The target was a bacterial HNH endonuclease, or possibly one domain of it: MSNFDNQQVKRVSEFVQKYMRDNKIDKMSADECAEILASNGILSNTVGPKPGFNFRQMLRDGRDGIIDLVDGAYQVRPKAKWIIFNNPNKKTSP

The starting binder was an antibody Fv, with one heavy and one light variable domain: VH: EVQLLESGGGLVQPGGSLRLSCAASGFTFSDYDMAWVRQAPGKGLEWVSLLDGDTGKAYYADSVKGRFTISRDNSKNTLFLQMNRLRVEDTAVYFCVRGDEENPGVFDLWGRGTLVTVSS VL: DIQMTQSPSTLSASVGDRVTMTCRASQTISNNLAWYQQKPGKAPKLLIYQADILESGIPSRFSGSGSGTEFTLTISSLQPDDVATYYCQQYYSPPTFGLGTKVEIK

The two are predicted to dock like this:
Amino acid sequence: MSNFDNQQVKRVSEFVQKYMRDNKIDKMSADECAEILASNGILSNTVGPKPGFNFRQMLRDGRDGIIDLVDGAYQVRPKAKWIIFNNPNKKTSP
Amino acid sequence: EVQLLESGGGLVQPGGSLRLSCAASGFTFSDYDMAWVRQAPGKGLEWVSLLDGDTGKAYYADSVKGRFTISRDNSKNTLFLQMNRLRVEDTAVYFCVRGDEENPGVFDLWGRGTLVTVSS
Amino acid sequence: DIQMTQSPSTLSASVGDRVTMTCRASQTISNNLAWYQQKPGKAPKLLIYQADILESGIPSRFSGSGSGTEFTLTISSLQPDDVATYYCQQYYSPPTFGLGTKVEIK
């Protein structure tokens, strides 16, 4: 059971993707995403050994299939740090 | 061949300063959080400081805040701990440690440690 | 700060015995617990993280369990190589360690 639900995942995904589009950012680290989410009141960032704990937990729960995965989330290999890509599944028409 | 090697420990008087170094090899140093954990002689383990590998922000235990500074030089694969205004209670073996990529705060690689003795 | 209390402080057992040691957190930490083994004169070595996930290269006789505030490290069949002090550590907040359980052979 996750401490998060799919409504929260959707809110987080929409915010991070909009932030990257508006600022012309191709990708962000998980901890960078956590910082903007906290500064905008979307996901708190005050627990853990360092800031970013809640967002990293959401990513792990999404990988494990307990909740939806945050849009654009990517791990190059098992246990690697997470990267969030700007619209990685976006299809473009010629 | 993945390893961490500390140096710079020694005997110093209370109020003095010391700079520890930790040479990293066998992994992509710049990708990892790095930290220092210390162990007083015959005692348990105490986390001292953590340096975020992504943001470069530093975090400190309350017992060392304002006196110790963690830093890194990625071009030399080296982590540092500048220790100022040392106290007798700072006497410990200081371990350089690497944070687990996915689980920050889990220390999956440890150096052999370097002894700092603060004594008049 | 989250305090970690380990028991017993010293544990003596025979080769082949099943041994268990416990770790209690002063508040819930969910599964954010690691176990380390430290032999005399050596650095600690990570055994288990997320309370029950065995680190790569660690013998399968080691296992962890628990969640919330109570956690257990088990060695299914004690070997001479397992003589060490074992530390638990939480990472739900700034890391803190227990005081250790020293395991000895009778």

Residues are numbered sequentially along each chain, not by an antibody numbering scheme. All structures and binding outcomes here were computed, and none was measured.

The site was rich in positive charge. The target's loops presented Lys50, Arg77, Lys79 and Lys81, and a helical stretch added Arg56, Arg60 and Arg63. Beside these lay a less polar patch of Val47, Gly48, Pro49, Pro51 and Phe53, while Ser29, Asp31 and Glu32 formed a polar, acidic edge.

The starting antibody met the basic residues largely with carboxylates from its heavy-chain binding loops, CDR-H1 to CDR-H3, and laid the light-chain loop CDR-L3 against the less polar patch. Each variant was built on the best design so far, called the template.

## Variant 1: light-chain Tyr49

Light-chain p.Tyr49Asn left predicted binding about the same. This framework tyrosine had rested against target Lys79 and hydrogen-bonded to it, whereas the shorter asparagine made no lasting target contact. Elsewhere, heavy-chain Asn103 gained a hydrogen bond to target Arg60, which may have offset the loss. The starting design remained the template.

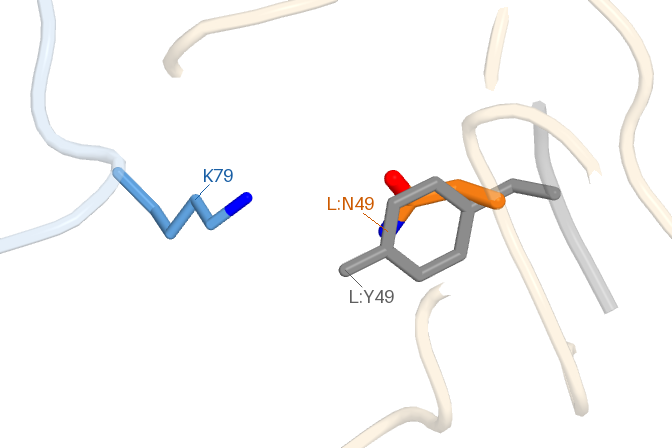
Light-chain p.Tyr49Asn beside target Lys79, with the old side chain in gray, the new one in orange and the target in blue. These views use one predicted model apiece and draw its polar contacts as dashes; the discussion ignores those that don't recur across predictions.

## Variant 2: heavy-chain Glu102 and light-chain Glu55

Heavy-chain p.Glu102Leu + light-chain p.Glu55Asp was predicted to weaken binding and was dropped. Glu102 in CDR-H3 had formed a salt bridge with target Arg63, hydrogen-bonded to Gln75 and Arg60, and lain against Arg60 and Lys79. Glu55 in CDR-L2 had paired with target Lys79.

The variant could not be placed on the target reliably, so its new contacts were unknown. Leucine has no charge and aspartate has less reach than glutamate, so either change could have been responsible.

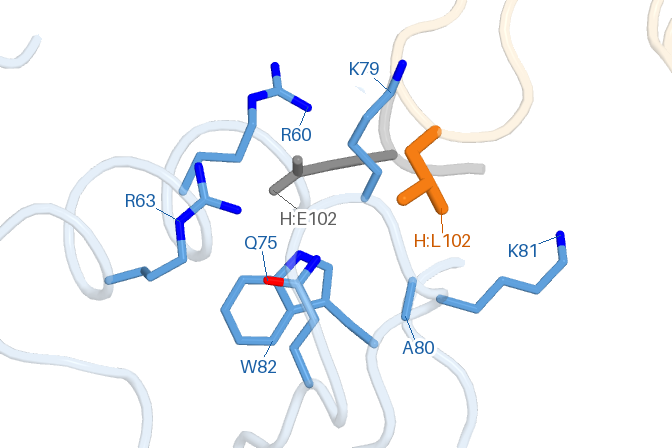
Heavy-chain p.Glu102Leu among target residues including Arg60, Arg63, Gln75 and Lys79.

## Variant 3: light-chain Tyr49 again

Light-chain p.Tyr49Thr was computed to be roughly neutral, and the template stayed as it was. Like asparagine, threonine gave up the contacts with target Lys79 and found no steady replacement. With two smaller residues tolerated, the tyrosine probably contributed little, perhaps because light-chain Glu55 already offered that lysine a charged partner.

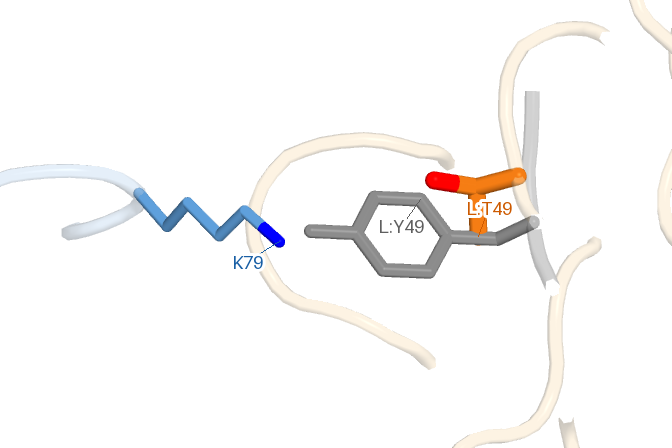
Light-chain p.Tyr49Thr next to target Lys79.

## Variant 4: heavy-chain Asp54

Heavy-chain p.Asp54Glu was predicted to strengthen binding, and this variant became the template. The CDR-H2 aspartate had touched target Ser29 and formed a salt bridge with Lys81, while sitting near the like charge of target Asp31. Glutamate, one methylene longer, hydrogen-bonded to Ser29, although it lacked the salt bridge in this model and lay near both target Asp31 and Glu32.

Farther off, heavy-chain Asn103 gained packing and a hydrogen bond with target Arg60, and light-chain Asn32 gained a hydrogen bond to target Gln57. The added polar contacts may together have outweighed the charge repulsion.

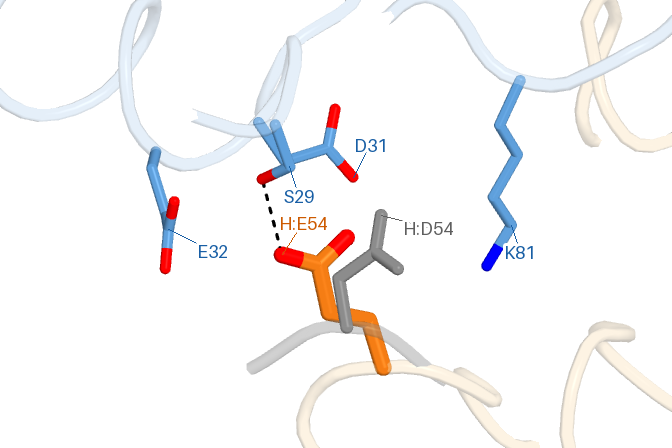
Heavy-chain p.Asp54Glu with target Ser29, Asp31, Glu32 and Lys81.

## Variant 5: heavy-chain Glu101

In CDR-H3, heavy-chain p.Glu101Tyr was computed to be unfavorable and was not kept. Glutamate had paired with target Arg77 and touched Ala80. Tyrosine lay against target Ala80 and Lys81 but could not supply the salt bridge. Hydrogen bonds also disappeared between heavy-chain Glu102 and target Lys79 and Trp82, and between heavy-chain Asp31 and target Lys81. On this basic loop, extra bulk seemed a poor trade for charge.

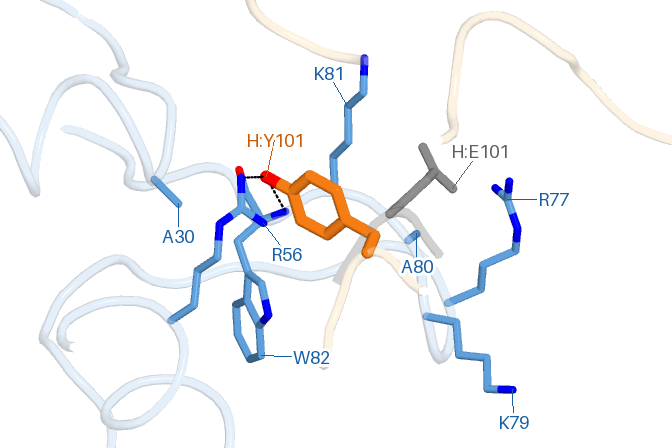
Heavy-chain p.Glu101Tyr near target residues including Arg77, Ala80 and Lys81.

## Variant 6: light-chain Pro94 and Pro95

Light-chain p.Pro94Arg + p.Pro95Thr was predicted to weaken binding greatly, so the template kept both prolines. In CDR-L3, Pro94 had only grazed target Gly48 and Pro49, while Pro95 had sat against Pro49. The arginine made a backbone hydrogen bond with target Gly48, but the threonine had no stable contact.

Contacts shifted in CDR-H3 too: heavy-chain Glu101 exchanged target Arg77 for Arg56, and heavy-chain Asp100 lost its salt bridge to target Lys79. A looser CDR-L3 or an added positive charge near a basic surface could explain the result, but the two changes were not tested separately.

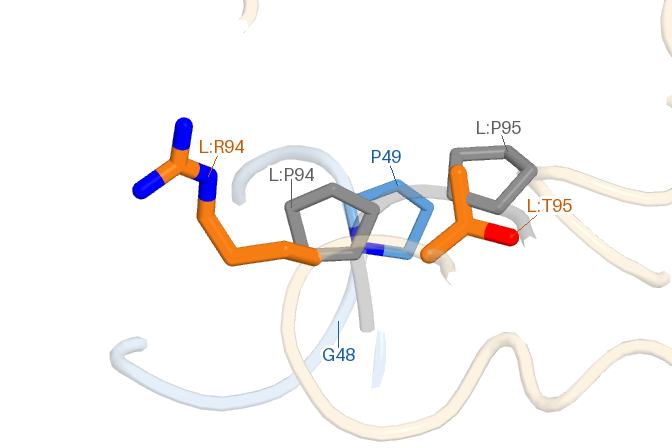
Light-chain p.Pro94Arg + p.Pro95Thr beside target Gly48 and Pro49.

## Variant 7: heavy-chain Glu101 and light-chain Asn31

The combination heavy-chain p.Glu101Leu + light-chain p.Asn31Ile was computed to be strongly unfavorable and was discarded. Leucine touched target Lys79, Ala80 and Lys81, and its backbone hydrogen-bonded to Arg56, but the Arg77 salt bridge was gone. In CDR-L1, isoleucine merely brushed target Gln57, as asparagine had, while neighboring light-chain Asn32 lost its hydrogen bond to that residue. The result fitted a need for charge at heavy-chain position 101, though the isoleucine may have shared the cost.

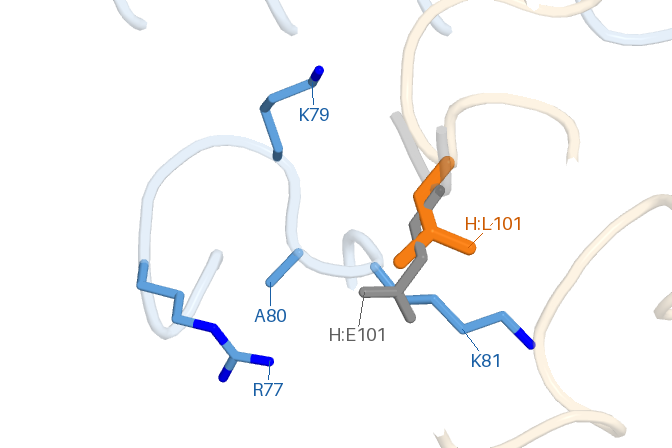
Heavy-chain p.Glu101Leu with target Arg77, Lys79, Ala80 and Lys81.

## Variant 8: heavy-chain Asn103 and light-chain Asn32

Heavy-chain p.Asn103Ser + light-chain p.Asn32Asp was predicted to weaken binding sharply, and neither change was retained. Serine preserved the CDR-H3 hydrogen bond to target Arg60 but no longer packed against it. Light-chain Asn32 had touched target Phe53 and hydrogen-bonded to Gln57 and Arg60, and aspartate replaced all this with a salt bridge to Arg60. The backbone of heavy-chain Glu102 also lost its bond to that arginine.

Even on a basic target, another acid need not help. One possible reason is that an amide can both donate and accept hydrogen bonds, while a carboxylate only accepts them.

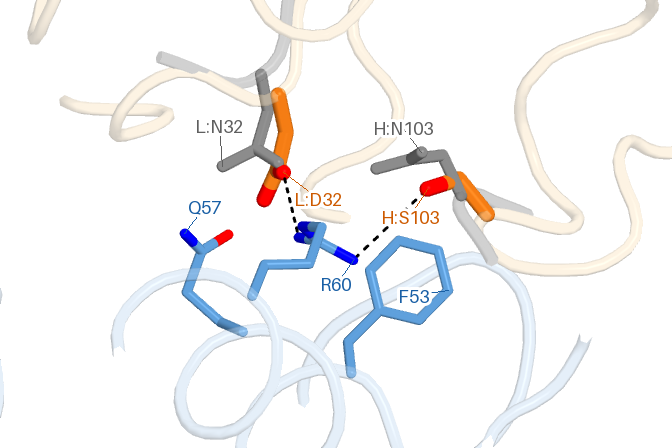
Heavy-chain p.Asn103Ser + light-chain p.Asn32Asp around target Phe53, Gln57 and Arg60.

## Variant 9: heavy-chain Asn103 alone

Heavy-chain p.Asn103Phe was computed to be unfavorable, leaving the template unchanged. The ring still lay against target Arg60 but could not reproduce asparagine's hydrogen bond. Bonds from heavy-chain Asp31 to target Lys81 and from heavy-chain Glu54 to target Ser29 were also lost. Packing alone appeared insufficient at this position.

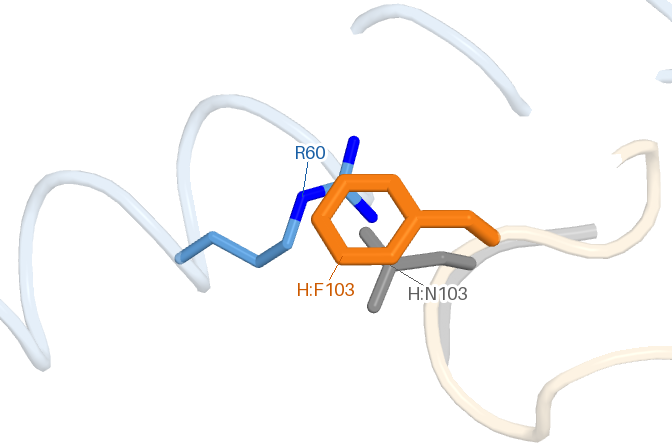
Heavy-chain p.Asn103Phe beside target Arg60.

## Variant 10: light-chain Tyr91

Light-chain p.Tyr91Ser was predicted to weaken binding and was set aside. The CDR-L3 tyrosine had made only glancing contact with target Pro49 and Phe53, and serine did much the same, so direct contacts explained little. However, heavy-chain Glu101 lost its salt bridge to target Arg77, and heavy-chain Glu102 lost its hydrogen bond to target Trp82. The ring may have helped hold CDR-H3 in position.

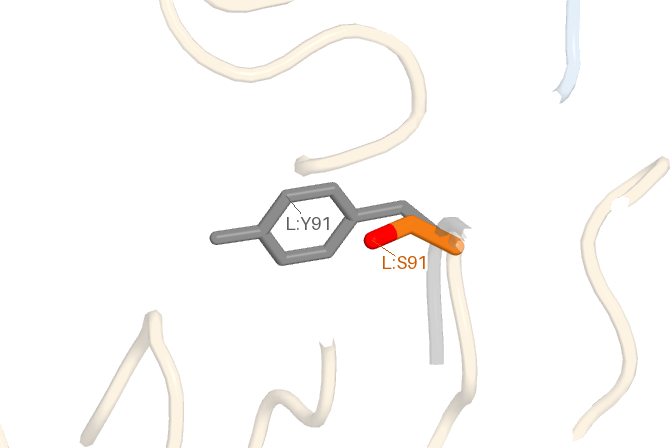
Light-chain p.Tyr91Ser, with no target residue near enough to be drawn.

## Variant 11: heavy-chain Tyr59

With heavy-chain p.Tyr59Trp, predicted binding was essentially unchanged, and tyrosine stayed in the template. Both rings rested on target Lys50 and Pro51 from CDR-H2, although the variant lost the backbone hydrogen bond between heavy-chain Glu102 and target Arg60. Tyrosine apparently covered this surface well enough already.

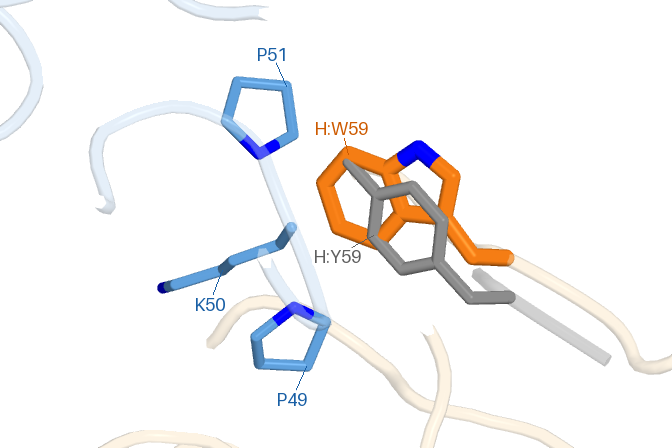
Heavy-chain p.Tyr59Trp with target Pro49, Lys50 and Pro51.

## Variant 12: heavy-chain Glu54 and Lys57

Heavy-chain p.Glu54Asp + p.Lys57Ser was computed to be unfavorable and was not carried forward. Returning to aspartate restored the salt bridge with target Lys81 but gave up the hydrogen bond to Ser29. Heavy-chain Lys57, paired with target Glu35 at the start, had no steady partner in this template, and serine found none either. Heavy-chain Asp100 and Glu101 lost their salt bridges to target Lys79 and Arg77, with Glu101 turning to target Arg56. This agreed with the earlier preference for glutamate at position 54, although an effect of the serine could not be excluded.

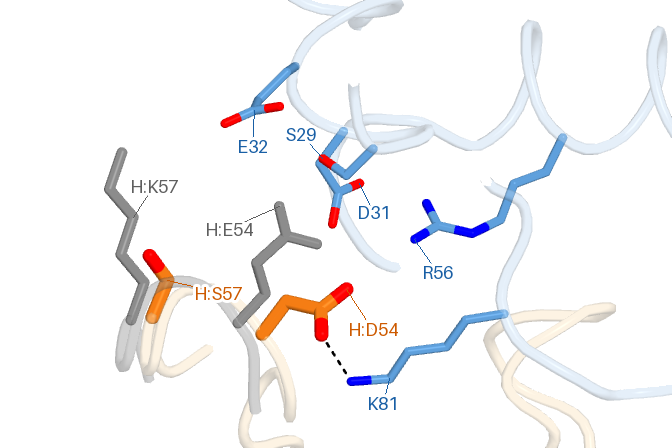
Heavy-chain p.Glu54Asp + p.Lys57Ser with target Ser29, Asp31, Glu32, Arg56 and Lys81.

## Variant 13: light-chain Tyr91 again

Light-chain p.Tyr91Phe was predicted to strengthen binding and entered the template. Phenylalanine, like tyrosine, only skimmed target Pro49 and Phe53, and it also brushed Arg60. Heavy-chain Glu102 and Asn103 actually lost some contact with that arginine, so the contacts did not account for the gain. Read alongside the serine variant, the result suggested that this position suited a ring without a hydroxyl.

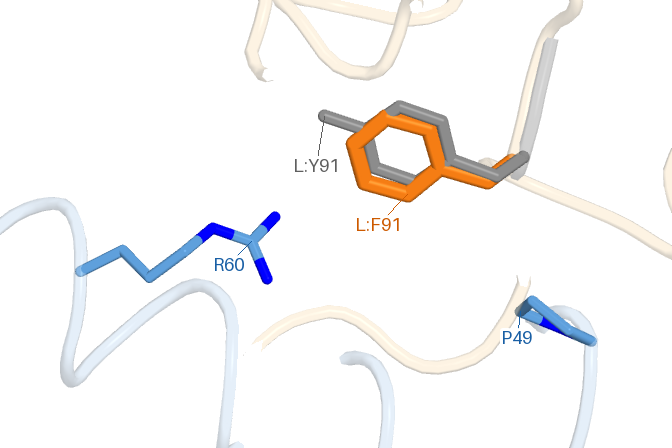
Light-chain p.Tyr91Phe near target Pro49 and Arg60.

## Variant 14: light-chain Tyr92 and Pro95

Light-chain p.Tyr92Phe + p.Pro95Trp was computed to be favorable, and both changes joined the template. Tyr92 had lain against target Phe53 and shared a backbone hydrogen bond with Gly48. Phenylalanine lost that bond but touched both target Val47 and Phe53. Tryptophan kept proline's contact with target Pro49 and extended it to Lys50.

Around them, heavy-chain Trp47 and Tyr59 closed in on target Pro49, and light-chain Ser93 met target Val47. Fuller burial of this patch was a plausible explanation, though neither change could be credited alone.

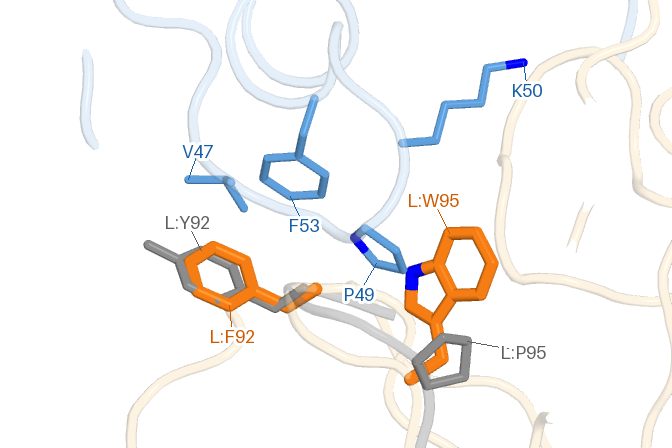
Light-chain p.Tyr92Phe + p.Pro95Trp with target Val47, Pro49, Lys50 and Phe53.

## Variant 15: light-chain Asn32 and Ser93

Light-chain p.Asn32His + p.Ser93His was predicted to weaken binding by a wide margin and was rejected. His32 retained asparagine's contacts with target Phe53, Gln57 and Arg60 and added packing against Gln57. His93 touched target Val47 and Gly48 but lacked serine's hydrogen bond to the Gly48 backbone. Heavy-chain Glu54 also lost its bond to target Ser29, and heavy-chain Asp100 its salt bridge to target Lys79. The bulkier rings may have nudged the whole antibody out of position.

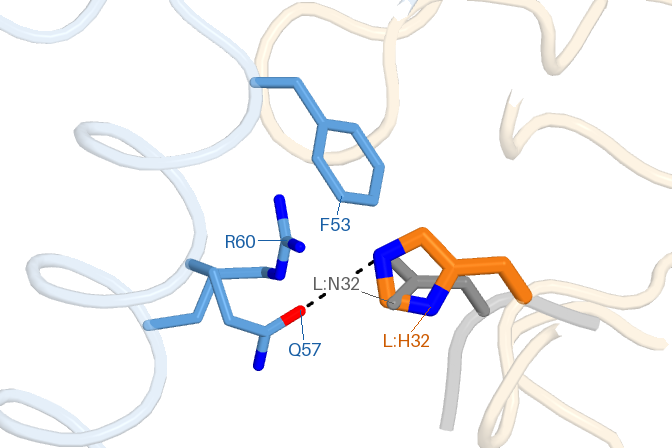
Light-chain p.Asn32His beside target Phe53, Gln57 and Arg60.

## Variant 16: heavy-chain Leu50

Heavy-chain p.Leu50Pro was computed to be highly unfavorable, so leucine stayed. It had only lightly touched target Lys50, and proline made no persistent contact. Heavy-chain Glu54 lost its hydrogen bond to target Ser29, and heavy-chain Glu101 its salt bridge to target Arg77. Proline restricts the backbone and lacks an amide hydrogen, so it may have distorted the strand leading into the CDR-H2 loop.

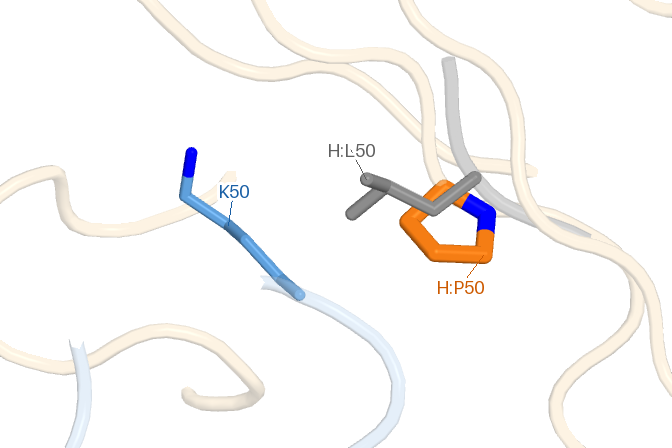
Heavy-chain p.Leu50Pro next to target Lys50.

## The resulting design

The best design overall was variant 14, which carried heavy-chain p.Asp54Glu and light-chain p.Tyr91Phe + p.Tyr92Phe + p.Pro95Trp. It was computed to be far more favorable than the start, and its interface was predicted with confidence.

Its sequence was: VH: EVQLLESGGGLVQPGGSLRLSCAASGFTFSDYDMAWVRQAPGKGLEWVSLLDGETGKAYYADSVKGRFTISRDNSKNTLFLQMNRLRVEDTAVYFCVRGDEENPGVFDLWGRGTLVTVSS VL: DIQMTQSPSTLSASVGDRVTMTCRASQTISNNLAWYQQKPGKAPKLLIYQADILESGIPSRFSGSGSGTEFTLTISSLQPDDVATYYCQQFFSPWTFGLGTKVEIK

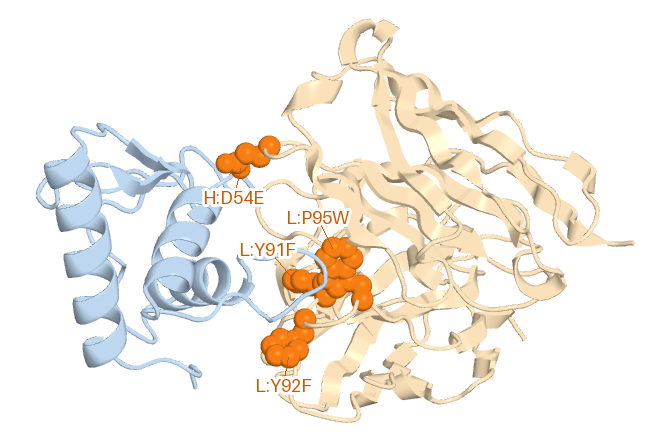
The whole final complex, with the target in pale blue, the binder in pale orange and the side chains that differ from the start as orange spheres.

## What this target wants from a binder

The predictions favored carboxylates placed to meet the target's basic residues. In the final model, heavy-chain Asp33 and Asp52 paired with target Lys50, heavy-chain Glu101 with target Arg77, and heavy-chain Glu102 with target Arg63. Heavy-chain Asp100 and Asp108 joined light-chain Glu55 around target Lys79. Glutamate was preferred to aspartate at heavy-chain position 54, where it ultimately reached both target Ser29 and Lys81.

Around target Gln57 and Arg60, the favored design kept small neutral amides, light-chain Asn32 and heavy-chain Asn103. Over target Val47, Pro49 and Phe53, the predictions favored an aromatic CDR-L3, with light-chain Phe92 and Trp95 making contact, Phe91 close by, and a small Ser93 bonding to the target backbone. Light-chain position 49 tolerated smaller polar residues, and heavy-chain position 59 accepted either ring tried.

The predictions argued against removing the charge of heavy-chain Glu101, putting a hydrophobic ring at heavy-chain position 103 or proline at heavy-chain position 50, and losing the ring at light-chain position 91. Paired changes gave less direct warnings against removing the charge of heavy-chain Glu102, placing an acid at light-chain position 32, enlarging light-chain positions 32 and 93, and adding arginine at light-chain position 94.